Mutating a nanobody against a Marinococcus DUF5655 protein

The starting design was a 118-residue nanobody (VHH) modelled against a largely helical face of a DUF5655 domain-containing protein from Marinococcus. All structures and effects on binding described here were computational predictions, not measurements.

Target sequence: MSFENTFATKTRKYLNIDAQPEQQLIESTAREIMYYFMDLEEEFKNINDRKFHIEVGFHENYIKINKRKLTFELKHIPSHRITIIQKVNGSKAHIDHIIAKNDEARSEADETPFSRDLIRRYLIQTFGDALDLSNIY

Starting nanobody sequence: EVQLVESGGRLVRTGGSLRLSCAASGSNVDRMPMGWFRQAPGKEREVVALITSSGGRTWHADFVKGRFTISRDNAKNTVYLQMNSLKPEDTAVYYCAARYRFSTVDYWGQGTQVTVSS

Predicted complex (target, then binder):
Amino acid sequence: MSFENTFATKTRKYLNIDAQPEQQLIESTAREIMYYFMDLEEEFKNINDRKFHIEVGFHENYIKINKRKLTFELKHIPSHRITIIQKVNGSKAHIDHIIAKNDEARSEADETPFSRDLIRRYLIQTFGDALDLSNIY
Amino acid sequence: EVQLVESGGRLVRTGGSLRLSCAASGSNVDRMPMGWFRQAPGKEREVVALITSSGGRTWHADFVKGRFTISRDNAKNTVYLQMNSLKPEDTAVYYCAARYRFSTVDYWGQGTQVTVSS
């Protein structure tokens, strides 16, 4: 096999071109997260404060309240996934990934299938103490 | 009890334009996010564009970006899809959809056929 053939083969693998079913699952999940954030944005339309930001998009969604931020970020390399990023008072952590496994999107951390309940759990994990949500949910 | 009726689908030539309409009726339809989906023969239904209940936020699939524009008029309870630069690949039945916020899509119209000739 020529160098050029090997280079092209490694490039396809690196770019994850042949992972079409996994890509479809993760992109569908990214759209569902975007739907949820579109609805959240509508709930907050009356808030005009420098400590509040919400961003809605297919590739990235986040909500920031004061010094706490929760981000969902769509990635394709090295694998199709949604990375969940929490930032609290300057401390940043990747708290989970949503991955394609067994023909469905799942939390990597606890293997829970993706649902709107998973989004709510991340919100409670990030903002629950600050918003006093633990005695409600 | 939400009902959705699409209209405006027809035969157009490649490069042409078309505007689809979706008349919504029922309680609280002005508070429902809505969207356009399409299904070509032998293919799964796919999302084309989405719009929030107020119309303040939209999203468009990459395969129609720059060519299609979703909009709504809540005074008329109507959602539109302006389709420009049409291609044969856009041939499909186009469905209007509405959903309750923070929920999956709950209501569908009957569909309107768009056919793009080469």

Residues were numbered sequentially along each chain, not by an antibody scheme. The nanobody engaged the target through two of its binding loops, CDR2 and CDR3. In CDR2, Leu50, Thr52 and Trp59 covered a hydrophobic patch formed by target Met34, Tyr35, Met38 and Phe58. Ser53 and Ser54 hydrogen-bonded to target Glu42, and Arg57 formed a salt bridge with target Glu41. In CDR3, Arg99 and Arg101 paired with target Asp39 and Glu43, respectively, while Phe102 rested against target Tyr36, Asp39, Leu40 and Glu43. Every mutation below was made in the nanobody.

1. P33R with R57G left predicted affinity about unchanged, so the starting design was kept. Pro33 in CDR1 had only grazed target Asp39, whereas Arg33 formed a salt bridge with it and lay against target Tyr35 and Met38, although near the like charge of target Arg116. Binder Arg99 switched from target Asp39 to Glu32, and Gly57 gave up the bonds to target Glu41 and the Val56 backbone. Gains and losses may have cancelled.

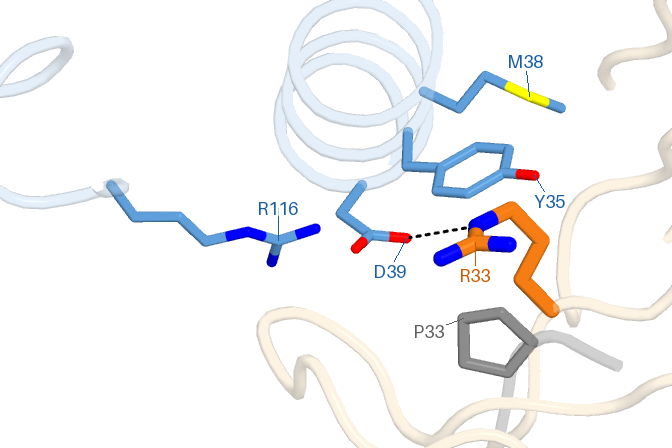
P33R is shown with target Tyr35, Met38, Asp39 and Arg116, with the old side chain gray, the new one orange and target residues blue. The close-ups each come from a single predicted structure, whose polar contacts are dashed; the text goes by what most predictions agree on, which may be fewer bonds.

2. R57L with F102Y sharply decreased predicted affinity. Leucine could not reproduce the salt bridge from Arg57 to target Glu41, and tyrosine added a hydroxyl to the ring beside target Glu43. The variant could not be placed reliably on the target, so its contacts were unknown, and neither mutation could be blamed alone.

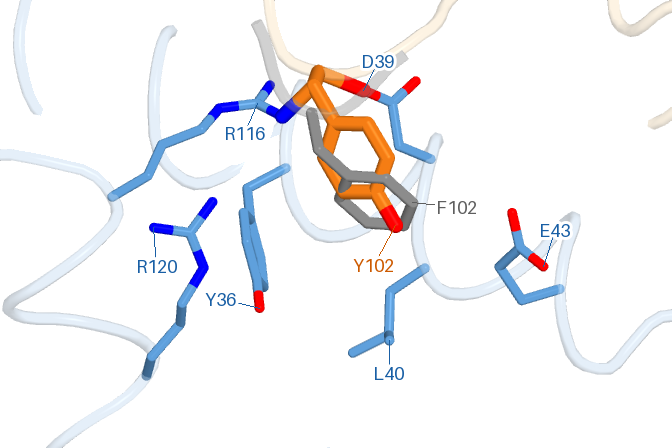
F102Y is shown among target Tyr36, Asp39, Leu40, Glu43, Arg116 and Arg120.

3. The variant carrying I51R and R99G was expected to be a much weaker binder. Ile51 had only brushed target Met38, but Arg99 had supplied a salt bridge to target Asp39 that glycine could not make. No dependable complex emerged. The lost charge pair was a plausible cause, though a bulky, charged Arg51 might also have disturbed CDR2.

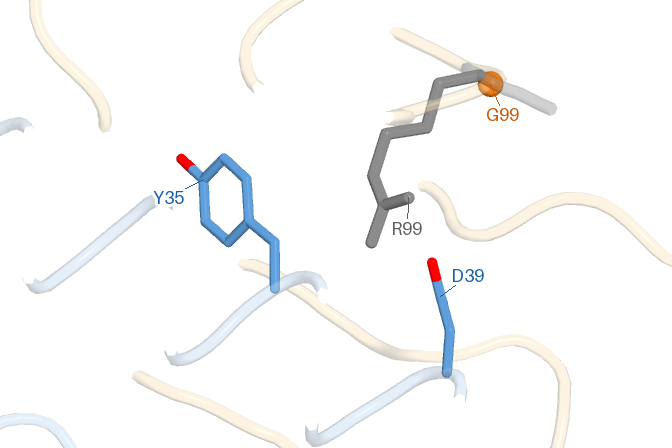
R99G is overlaid on the earlier design's pose, beside target Tyr35 and Asp39.

4. Predicted affinity fell steeply with R99S and R101F. These mutations removed the positive charges that CDR3 had presented to target Asp39 and Glu43, and the binding geometry became uncertain. A short polar side chain and an aromatic ring were probably poor substitutes opposite such an acidic surface.

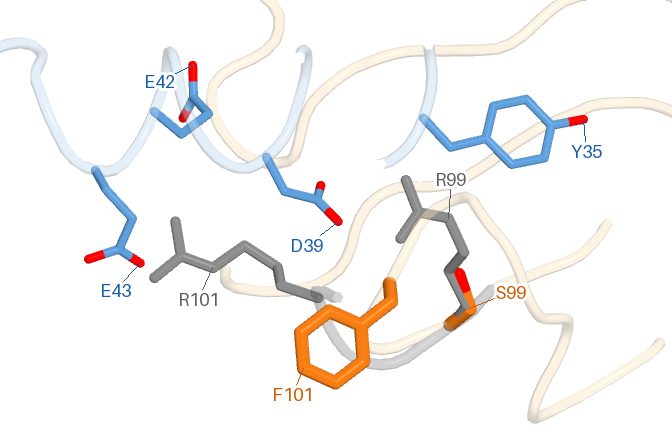
R99S and R101F are superimposed on the earlier design's pose, with target Tyr35, Asp39, Glu42 and Glu43.

5. S53P, S54N and R99K together produced a large decrease in predicted affinity. Both serines had hydrogen-bonded to target Glu42, and proline would remove a donor while constraining the loop. Lysine kept the charge facing target Asp39 but lacked arginine's broad hydrogen-bonding group. Without a trustworthy placement, these explanations remained conjecture.

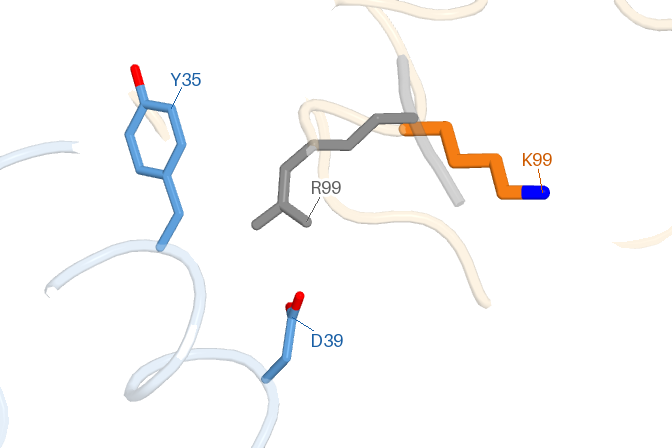
R99K is laid onto the earlier design's pose, near target Tyr35 and Asp39.

6. P33R, S53A and V105F increased predicted affinity, and this variant became the best design so far. Arg33 formed salt bridges with target Asp39 and Glu42, while Phe105 reached target Tyr35 from a position where valine had made no lasting contact. Ala53 surrendered its hydrogen bond to target Glu42. The added charge pairing and aromatic packing presumably outweighed that loss, although their shares could not be separated.

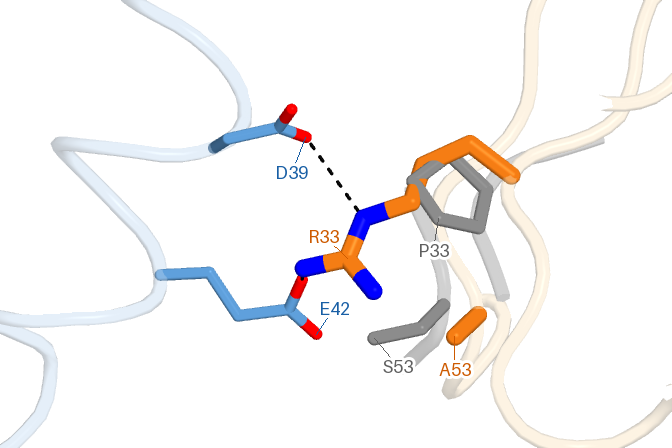
P33R and S53A are shown with target Asp39 and Glu42.

7. Adding Y100E and F102Y gave what was expected to be a stronger binder, and both were carried forward. Tyr102 preserved the ring contacts with target Tyr36, Asp39 and Leu40 and the backbone hydrogen bonds to target Asp39 and Arg116, while gaining a hydrogen bond to target Glu43. Position 100 stayed at the fringe of the interface. The new bond may have helped, and the result suggested that R57L had been the liability in trial 2, albeit in a different background.

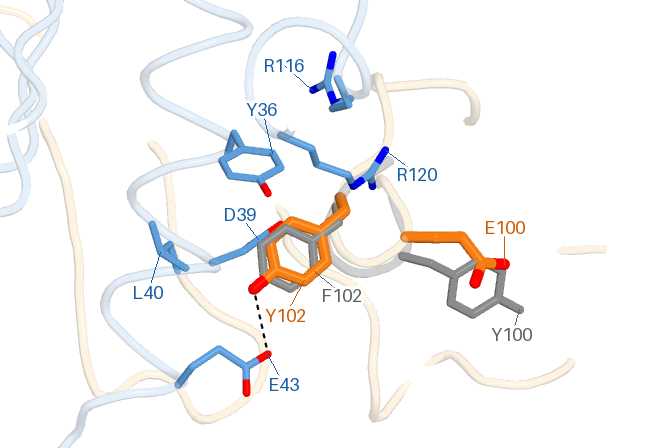
F102Y and Y100E are shown with target Tyr36, Asp39, Leu40, Glu43, Arg116 and Arg120.

8. With L50D, S103R and F105N, predicted affinity dropped far below that of the best design so far. Leu50 had lain against target Tyr35 and Met38, Phe105 against the same tyrosine, and the Ser103 backbone had bonded to target Arg116. The new arrangement was unresolved, but polar replacements likely suited the hydrophobic patch poorly, and Arg103 may have been repelled by target Arg116.

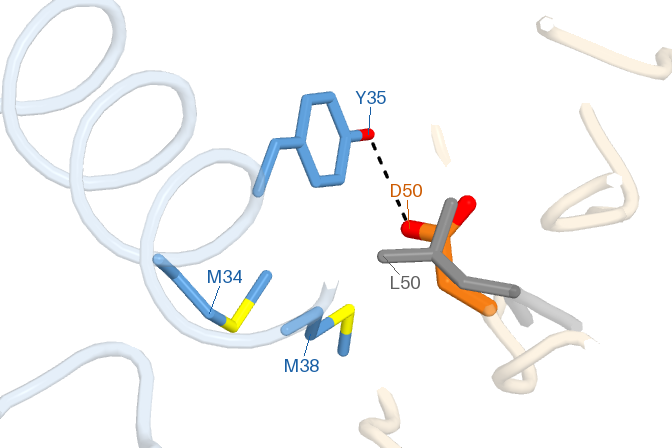
L50D is shown beside target Met34, Tyr35 and Met38.

9. R99F with S103E decreased predicted affinity. Arg99 had paired with target Asp39, leaned on target Tyr35 and bonded to that residue's backbone, whereas Phe99 found no consistent partner. Glu103 lost the backbone hydrogen bond to target Arg116 and scarcely reached that residue despite their opposite charges. New packing by binder Arg33 and Thr52 apparently did not compensate, particularly as Arg33 released target Glu42 and Phe105 left target Tyr35.

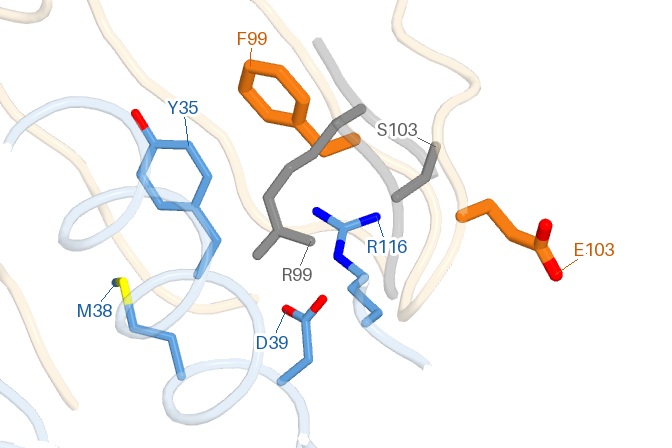
S103E and R99F are shown with target Tyr35, Met38, Asp39 and Arg116.

10. A far weaker binder was expected from R33Y and R57L. The arginines had formed salt bridges with target Asp39, Glu42 and Glu41, which neutral replacements could not maintain. No convincing binding mode was found, consistent with a need for positive charge along this helix.

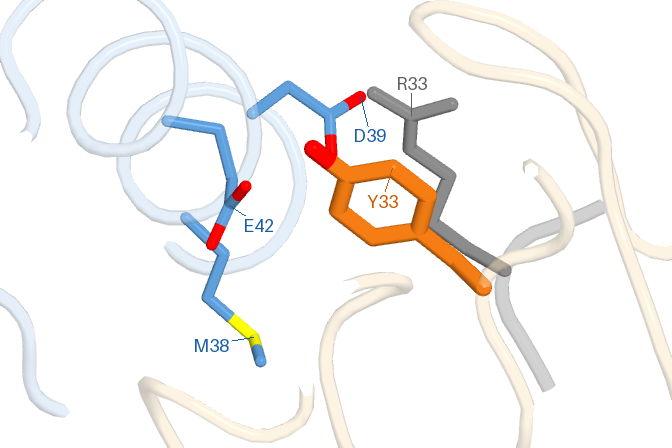
R33Y is shown near target Met38, Asp39 and Glu42.

11. Y102K, S103L and F105L greatly decreased predicted affinity. They removed the ring of Tyr102 from target Tyr36 and Leu40 and that of Phe105 from target Tyr35, and enlarged the residue beside target Arg116. The replacements could not be located with confidence. Lysine might in principle have paired with target Glu43, but it probably could not match a ring's flat packing surface.

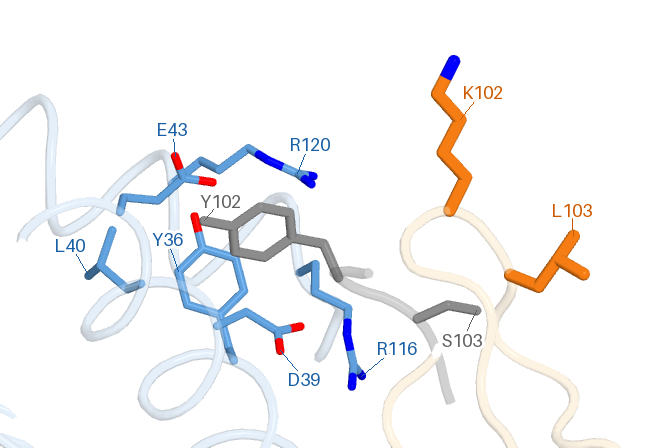
Y102K and S103L are overlaid on the earlier design's pose, with target Tyr36, Asp39, Leu40, Glu43, Arg116 and Arg120.

12. Predicted affinity decreased with A53S, R57G and Y102F. Ser53 regained its hydrogen bond to target Glu42, but Gly57 lost the salt bridge to target Glu41, and Phe102 kept its packing without the hydrogen bond to target Glu43. Binder Thr52 and Arg101 also lost some packing. The restored serine seemed insufficient to offset these losses.

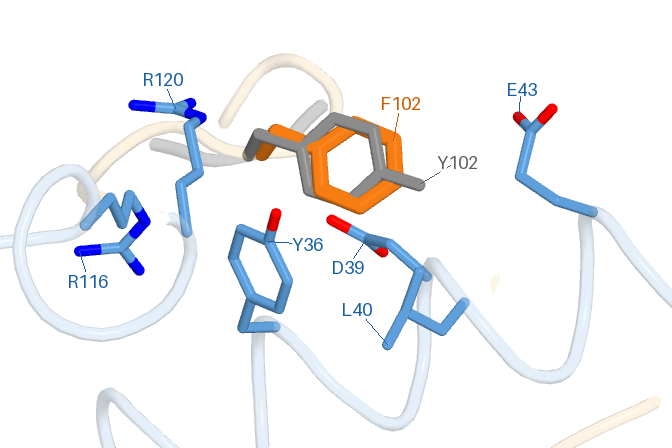
Y102F is shown among target Tyr36, Asp39, Leu40, Glu43, Arg116 and Arg120.

13. T104W with F105L was expected to give a much weaker binder. Thr104 had made only glancing contact with target Glu32 and Arg116, while Phe105 had rested on target Tyr35. Tryptophan may have been too bulky, or leucine a poor stand-in for the ring, but the modelled complex was too uncertain to decide.

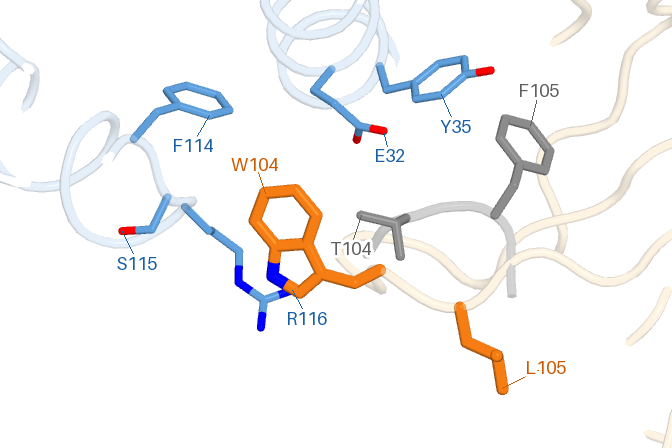
T104W and F105L are shown with target Glu32, Tyr35, Phe114, Ser115 and Arg116.

14. A large decrease in predicted affinity followed Y102R and F105Y. As in trial 11, a flexible cation replaced the ring lying against target Tyr36 and Leu40, and the nanobody had no well-defined position. This supported an aromatic preference at position 102, although the added hydroxyl at position 105, near target Tyr35, could also have contributed.

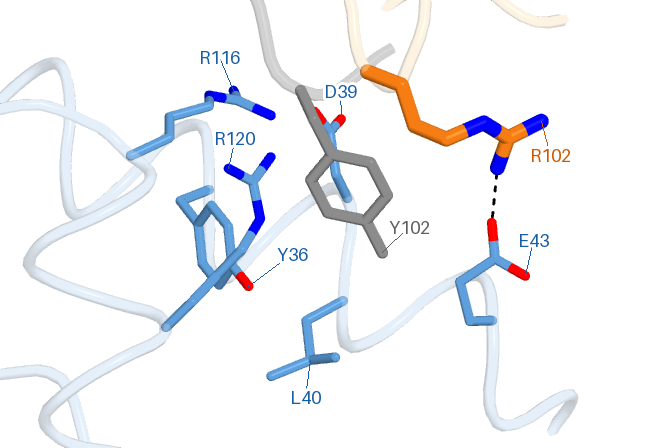
Y102R is shown with target Tyr36, Asp39, Leu40, Glu43, Arg116 and Arg120.

15. R33E with T52K lowered predicted affinity severely. Glu33 reversed the charge that had paired with target Asp39 and Glu42, making repulsion likely. Lys52 introduced a long positive side chain where threonine had fitted against target Glu42, but no reliable structure showed whether it could be accommodated.

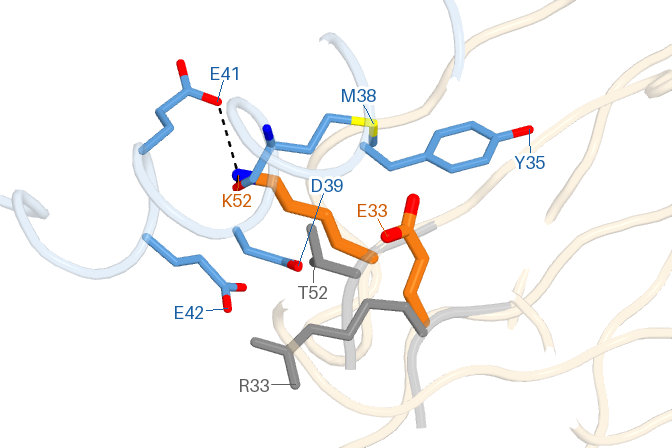
T52K and R33E are superimposed on the earlier design's pose, with target Tyr35, Met38, Asp39, Glu41 and Glu42.

16. M32L with R101K increased predicted affinity, and both were kept. Lys101 lay against target Asp39 and formed a salt bridge with target Glu43, just as arginine had. Neither methionine nor leucine at binder position 32 touched the target consistently, so the contacts did not explain the gain.

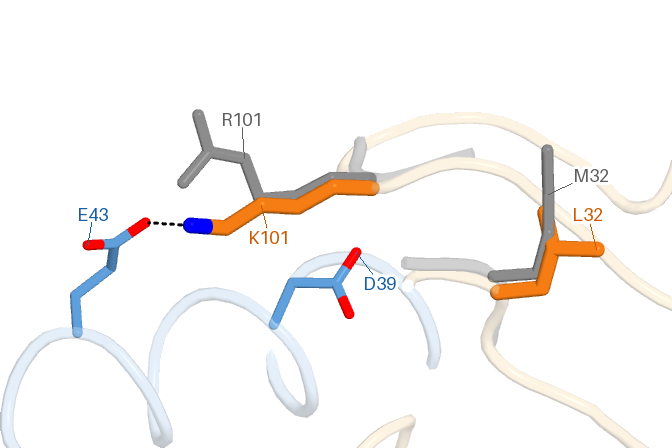
R101K and M32L are shown with target Asp39 and Glu43.

The best design overall came from trial 16 and was expected to be a much stronger binder than the starting nanobody. It carried M32L, P33R, S53A, Y100E, R101K, F102Y and V105F. Its confidently modelled interface also included framework contacts, with Glu44 against target Gln24 and Val47 against target Arg31.

Final nanobody sequence: EVQLVESGGRLVRTGGSLRLSCAASGSNVDRLRMGWFRQAPGKEREVVALITASGGRTWHADFVKGRFTISRDNAKNTVYLQMNSLKPEDTAVYYCAAREKYSTFDYWGQGTQVTVSS

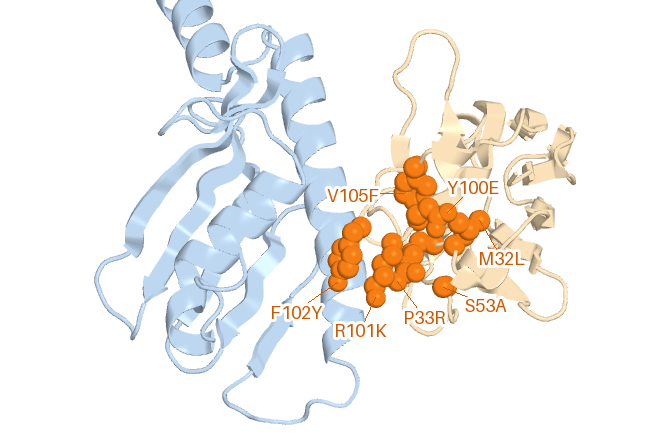
The final complex is shown with the target pale blue, the binder pale orange and side chains that differ from the start as orange spheres.

Against this target, the predictions favored positive side chains along the acidic helix: binder Arg33 facing target Asp39 and Glu42, Arg57 facing Glu41, Arg99 facing Asp39, and lysine or arginine at 101 facing Glu43. They also favored an aromatic residue at binder position 102 against target Tyr36 and Leu40, probably best a tyrosine that could bond to Glu43. Binder Leu50, Trp59 and Phe105 supplied hydrophobic cover for target Met34, Tyr35 and Met38, while the small polar Ser103 and Thr104 bonded to target Arg116 and Glu32. Because mutations always came in groups, these preferences were inferences. The predictions disfavored combinations that removed or reversed those positive charges without compensation, made the hydrophobic contacts polar, dropped the rings at 102 or 105, or enlarged residues 103 or 104.